Side-chain swaps in a minibinder against a Chryseobacterium Activator of HSP90 ATPase

The target was Activator of HSP90 ATPase from Chryseobacterium, possibly just one domain of it.

Target sequence: METIQLEITILKPLETTWNAYTDTEEIKKWFRPTDDWECSKAEHDFRVDGHFLYQIEHKDDYTREFEGIFTEIEPQRKISLRLTDGREAVTTMRQADPSTTVINTEFQPDPRNMRSMEYDTWYGLLYHLQKYLEEN

Starting binder: DEEYAELLDEALIELNERADEIEDFILNSGNPELLEAYREYVRAYFKLKRANPDNFEERLEEAIEAFDRLEAVVEKVRGQ

Predicted starting complex, target first:
């Protein structure tokens, strides 16, 4: 399975960005691929082998779930996960300077979706994290 | 049902595998005829994705036909 790699820069310190990325109360505020979705549930056991479930709801009453287990956690640096269908993703963070974080995500796309749409969905999630953090 | 869902999934996966081979060429070309054919294919693809058992075969045929037209335009543009 080919992977997709994407990267985004956020004008916030690493610790702030990591906390927003990993705290379920913050996740509910930004976890959406577009503004047509809202995160209705964010629950996880944040440890290696811990389960996560993030649920988003579309304005037209469609729901989607992002569910799986964490396979690797390196605080303020790396999170690896495996989705319920076996697809894997790795997110890394680094501090480019004291007020700037770079996030890189490499993931296995869902082959039932157009590859460009998989890119747009995962990029949209990071984009909304960026907006959430930079507009607060 | 489960059997229908598997048929739909298989059809979408097959179309996406074929489309992946040419998508970069299409999006980087800037050719208006090619982009129009691509948009027609994308419309047919999403109609197929939303199909039900009663209209699945019709929408699958439409998606395959749209993709075949897209491939023909790709071959035409590459041959120029």
């Amino acid at each position: 399975m080919e992977t997709i790699q994407l990267e985004i820069t956020i004008l916030k310190p690493l610790e702030t960005t990591w906390n927003a990325y990993t705290d379920t109360e913050e996740i509910k505020k930004w976890f959406r691929p577009t503004d047509d979705w809202e995160c209705s549930k964010a629950e996880h056991d944040f440890r290696v082998d811990g389960h996560f479930l993030y649920q988003i709801e579309h304005k037209d009453d469609y729901t989607r779930e992002f569910e799986g287990i964490f396979t690797e956690i390196e605080p303020q640096r790396k999170i690896s996960l495996r989705l319920t269908d076996g697809r894997e993703a790795v997110t890394t963070m680094r501090q480019a300077d004291p007020s700037t974080t770079v996030i890189n995500t490499e993931f296995q796309p869902d082959p039932r979706n157009m590859r460009s749409m998989e890119y747009d969905t995962w990029y949209g999630l990071l984009y909304h994290l960026q907006k959430y953090l930079e507009e607060n | 049902d489960e059997e229908y869902a598997e048929l739909l999934d298989e059809a979408l996966i097959e179309l996406n595998e074929r489309a992946d081979e040419i998508e970069d060429f299409i999006l980087n070309s800037g050719n208006p005829e090619l982009l129009e054919a691509y948009r027609e294919y994308v419309r047919a693809y999403f109609k197929l994705k939303r199909a039900n058992p009663d209209n699945f075969e019709e929408r699958l045929e439409e998606a395959i036909e749209a993709f075949d037209r897209l491939e023909a335009v790709v071959e035409k543009v590459r041959g120029q």

All structures and binding outcomes here were computed, and none was measured.

Round 1 put lysine in place of Asn16, which hydrogen-bonded from the binder's first helix to the backbone of target loop residues Pro111 and Asn113. The variant came out behind in the prediction and had no reliable pose. A long, charged side chain may not have fitted so close to the loop.

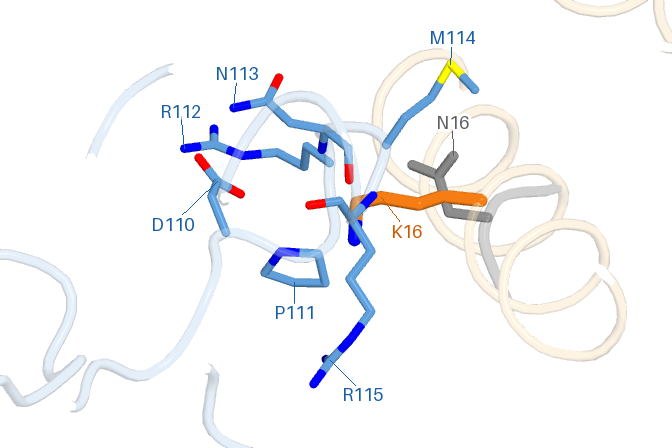
Lysine in place of Asn16, overlaid on the parent's pose beside target Asp110 through Arg115, with the old side chain gray, the new one orange and the target blue. In every panel, a dashed line is a polar contact in that particular model; the text counts only contacts that most of the models share.

Round 2 tried glutamine in place of Glu23 and asparagine in place of Tyr38. Glu23 hydrogen-bonded to target Ser116, while Tyr38, on the second helix, lay against target Met114. The prediction placed this pair behind the parent, with its docking uncertain. Glutamine accepts hydrogen bonds less strongly than glutamate, and asparagine offers methionine little nonpolar surface, so either could have cost something.

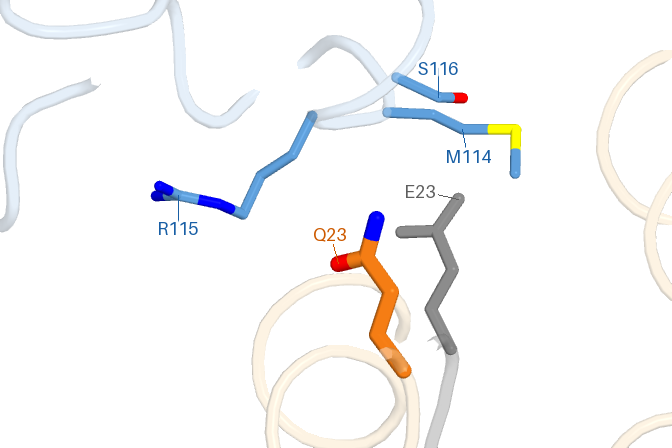
Glutamine in place of Glu23, with target Met114, Arg115 and Ser116.

In round 3 came glutamate in place of Asp9 and alanine in place of Asp20. Asp9 formed a salt bridge with target Arg112, and Asp20 rested against target Arg115. This variant fell behind in the prediction, without a dependable pose. Lengthening one acid and removing the other may have spoiled the match to these positively charged residues.

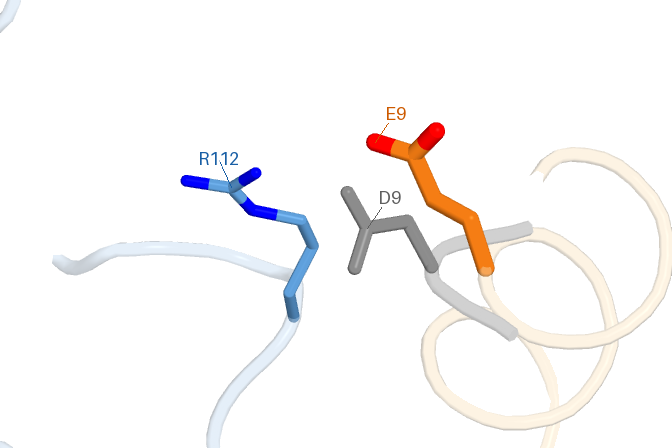
Glutamate in place of Asp9, with target Arg112.

Round 4 was a single swap, alanine in place of Glu23, the partner of target Ser116. It came out behind in the prediction and could not be placed on the target with confidence. Alanine has no side-chain acceptor for the serine hydroxyl, which suggested that the hydrogen bond helped hold the binder in position.

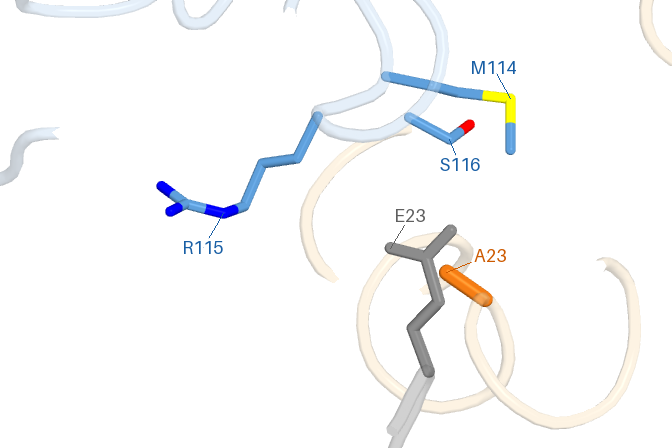
Alanine in place of Glu23, near target Met114, Arg115 and Ser116.

Round 5 combined arginine in place of Glu36 with phenylalanine in place of Tyr45, both on the second helix. Glu36 had no lasting contact with the target. Tyr45 touched target Met114 and hydrogen-bonded to the backbone of target Arg112. The prediction put the variant far ahead, and it became the parent.

Phe45 stayed against Met114 without the hydrogen bond. Binder Lys49 also lost its bond to the Arg112 backbone, while binder Leu12 now leaned on Arg112. Dropping the hydroxyl may have let the loop settle onto a more nonpolar surface. Arg36 made no regular target contact, but an indirect contribution could not be excluded.

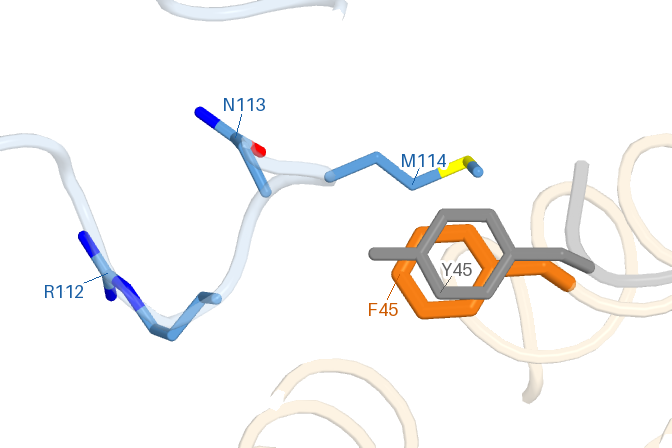
Phenylalanine in place of Tyr45, with target Arg112, Asn113 and Met114.

Round 6 used alanine in place of Glu23 and glutamine in place of Lys49, whose hydrogen-bond partners were target Ser116 and Asn113, respectively. The result trailed the new parent in the prediction. Gln49 kept the bond to Asn113, and binder Phe46 picked up target Met114, but Ala23 lost touch with the target. Given round 4, the missing glutamate was the likelier cause.

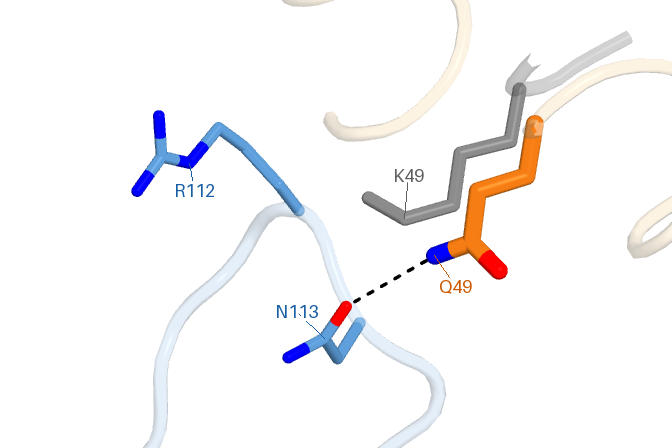
Glutamine in place of Lys49, with target Arg112 and Asn113.

For round 7, the swaps were isoleucine in place of Leu12, which lay along target Arg112, and valine in place of Phe46, which met Met117 in a target helix. The variant came out far behind in the prediction, and no trustworthy pose emerged. Both new residues branch close to the backbone and suit helices less well, which may have disturbed the fit, though the pairing hid their separate effects.

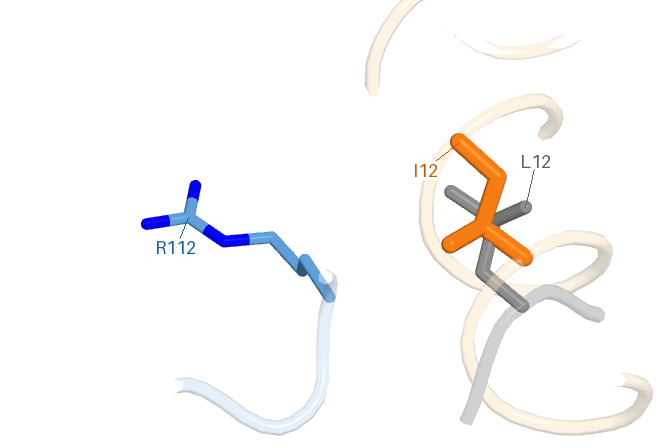
Isoleucine in place of Leu12, with target Arg112.

Round 8 introduced arginine in place of Asp20, next to target Arg115, and tyrosine in place of Lys49, bonded to target Asn113. In the prediction it finished behind the parent. Tyr49 preserved that bond, and binder Phe46 gained contact with target Met114. Arg20 found a salt bridge with target Glu2 but also brought positive charge close to Arg115, and the repulsion plausibly outweighed the gain.

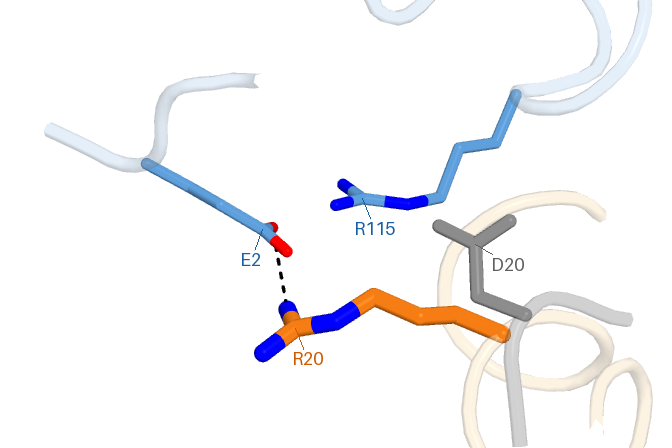
Arginine in place of Asp20, with target Glu2 and Arg115.

Round 9 paired alanine in place of Glu23, the acceptor for target Ser116, with alanine in place of binder Glu62, a third-helix residue with no consistent target contact. The pair came out behind in the prediction. Neither alanine engaged the target, and losing the Ser116 bond was again the simplest explanation.

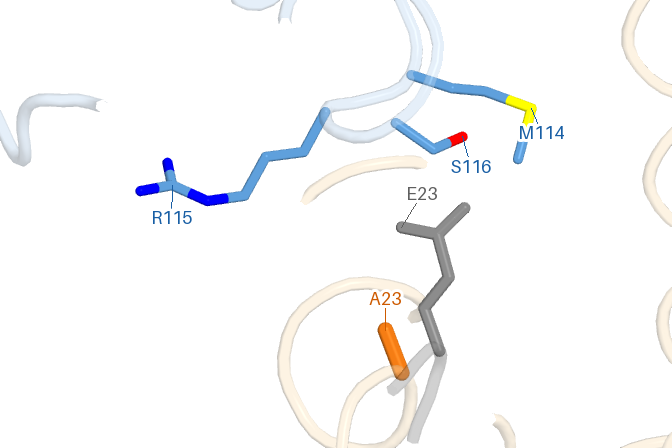
Alanine in place of Glu23, beside target Met114, Arg115 and Ser116.

Round 10 brought serine in place of Phe46 and glutamate in place of Lys49, which had contacted target Met117 and Asn113, respectively. The prediction left this variant far behind. Ser46 no longer held on to the target, and Glu49 only grazed Arg112 and Asn113, although binder Tyr38 gained a hydrogen bond to target Ser116. A small polar residue probably suited the methionine poorly, and glutamate, unlike lysine, cannot normally donate a hydrogen bond.

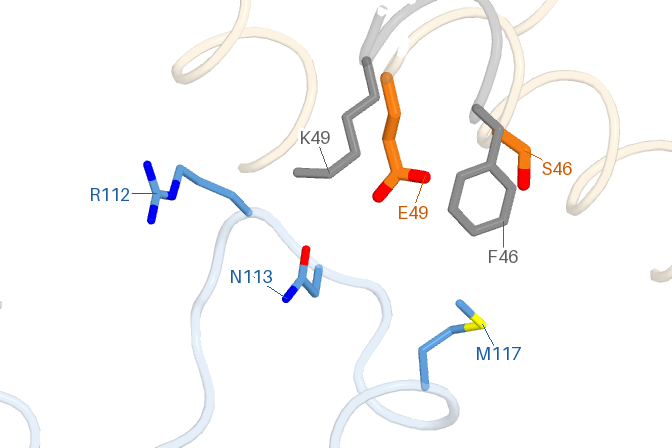
Glutamate in place of Lys49 and serine in place of Phe46, with target Arg112, Asn113 and Met117.

Round 11 tested alanine in place of Asn16, which in this parent hydrogen-bonded to the backbone of target Pro111, Arg112 and Asn113. It came out ahead in the prediction and was carried forward.

Ala16 nestled against target Asn113 and Met114. That methionine traded binder Tyr38 and Val42 for Ala19 and Tyr41, and binder Asp20 gained a hydrogen bond to the backbone of target Arg115. Together with the lysine result, this suggested that leaving room for the loop mattered more at position 16 than bonding to it.

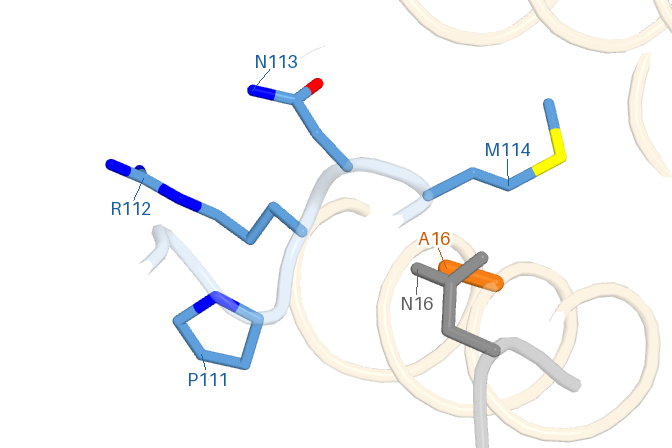
Alanine in place of Asn16, with target Pro111, Arg112, Asn113 and Met114.

Round 12 placed lysine at Ala19 and glutamine in place of Asp20. Both old residues touched target Met114, and Asp20 also lay against target Arg115 and bonded to its backbone. The variant landed far behind in the prediction, with no credible pose. Lysine may have crowded the methionine, while glutamine removed a negative charge beside the arginine.

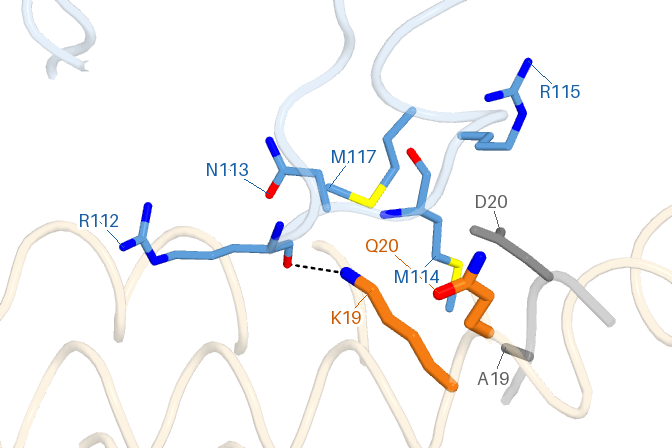
Lysine in place of Ala19 and glutamine in place of Asp20, with target Arg112 through Arg115 and Met117.

Round 13 had aspartate in place of Leu12, the neighbor of target Arg112, and glutamate in place of Val42, which only brushed target Met114 and Met117. This came out far behind in the prediction. Asp12 still touched Arg112 but formed no salt bridge, Glu42 skimmed Met114, and binder Lys49 regained its bond to the Arg112 backbone. Putting charges into formerly nonpolar positions probably carried a cost in shedding water that these contacts did not repay.

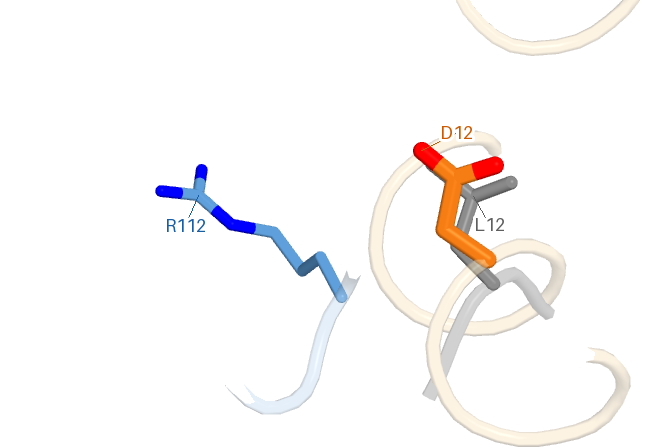
Aspartate in place of Leu12, with target Arg112.

Round 14 tried phenylalanine in place of Tyr41 and valine in place of Phe46, which sat against target Met114 and Met117, respectively. The prediction put the pair ahead, making it the next parent.

Each new residue made only light contact with its methionine, while binder Tyr38 returned to Met114 and binder Phe45 gained target Asn113. The smaller side chains may have let neighboring rings settle in, but the contacts did not clearly explain the gain or assign it to either swap. Valine's acceptance here cast suspicion on Ile12 in round 7, although that parent was different.

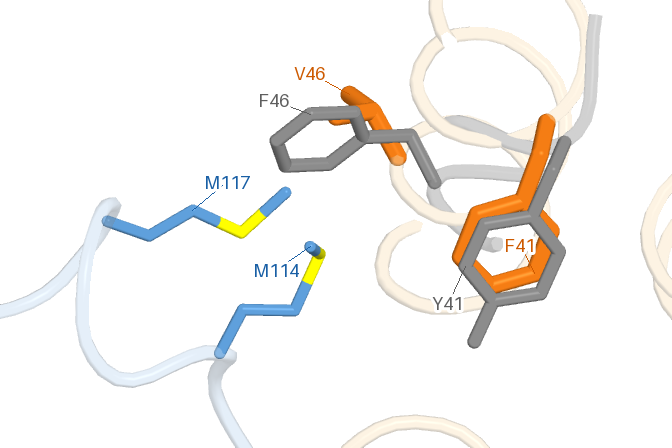
Phenylalanine in place of Tyr41 and valine in place of Phe46, with target Met114 and Met117.

Round 15 combined aspartate in place of Asn31, a binder loop residue without regular target contact, and glutamine in place of Lys49, the partner of target Asn113. It came out about level in the prediction, so the parent was kept. Asp31 stayed out of the interface, Gln49 maintained the hydrogen bond, and binder Val42 gained contact with target Met117. Glutamine appeared to be an adequate substitute.

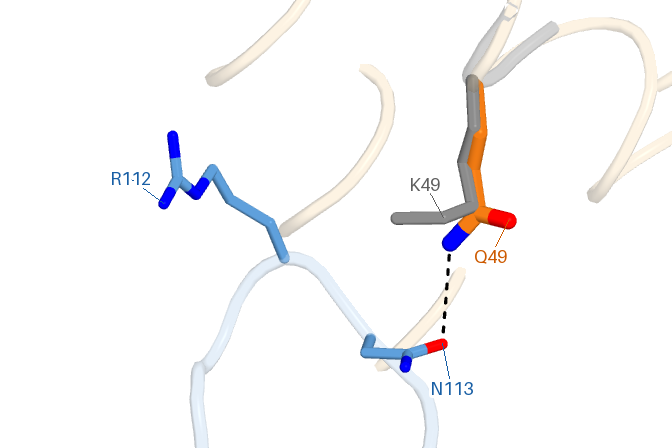
Glutamine in place of Lys49, near target Arg112 and Asn113.

Round 16 used glutamine in place of Lys49 alone, again at the contact with target Asn113. The prediction was essentially a tie, and the parent stayed. The hydrogen bond survived, and binder Val42 again met target Met117. Position 49 apparently did not need a positive charge, which supported blaming Ala23 in round 6.

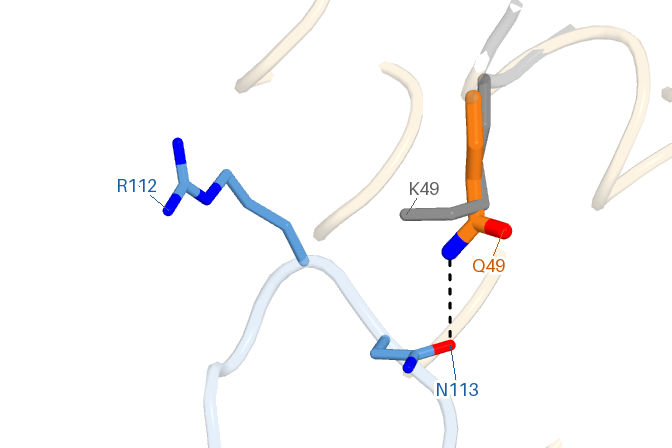
Glutamine in place of Lys49, beside target Arg112 and Asn113.

The best design overall was the one from round 14, carrying Ala16, Arg36, Phe41, Phe45 and Val46. It came out far ahead of the start in the prediction, with a confidently modelled interface.

Final binder: DEEYAELLDEALIELAERADEIEDFILNSGNPELLRAYREFVRAFVKLKRANPDNFEERLEEAIEAFDRLEAVVEKVRGQ

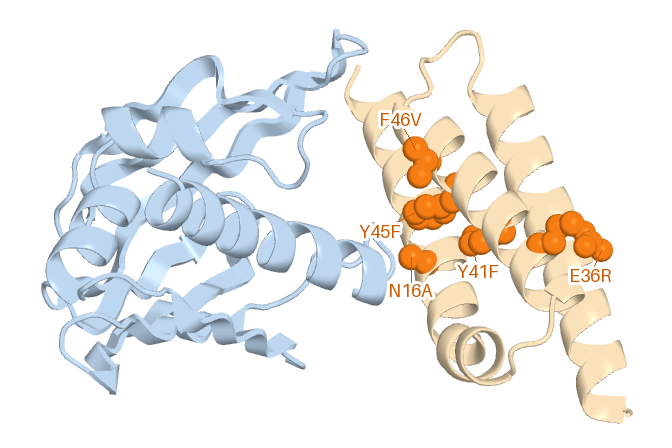
The final complex, with the target pale blue, the binder pale orange and side chains differing from the start shown as orange spheres.

The predictions favored a binder whose first two helices cradled the target from Pro111 to Met117. On the first helix, Asp9 paired with target Arg112, Leu12 and Ile13 supplied nonpolar surface for that arginine, and Ile13 also covered target Pro111. Alanines at 16 and 19 left room for target Met114, Asp20 met target Arg115, and Glu23 bonded to target Ser116. On the second helix, Tyr38 touched target Met114, Phe45 lay against target Asn113 and Met117, and Arg50 rested on target Tyr62. Position 49 was suited by a hydrogen-bond donor for target Asn113, either lysine or glutamine.

The clearest lessons, from single swaps, were that the predictions favored keeping position 16 small and retaining glutamate at 23. Paired swaps more tentatively favored leucine at 12, aspartate at 9 and 20, and nonpolar side chains at 41, 42, 45 and 46. They argued against lysine at 19, positive charge facing target Arg115, serine at 46, and acids at 12, 42 or 49.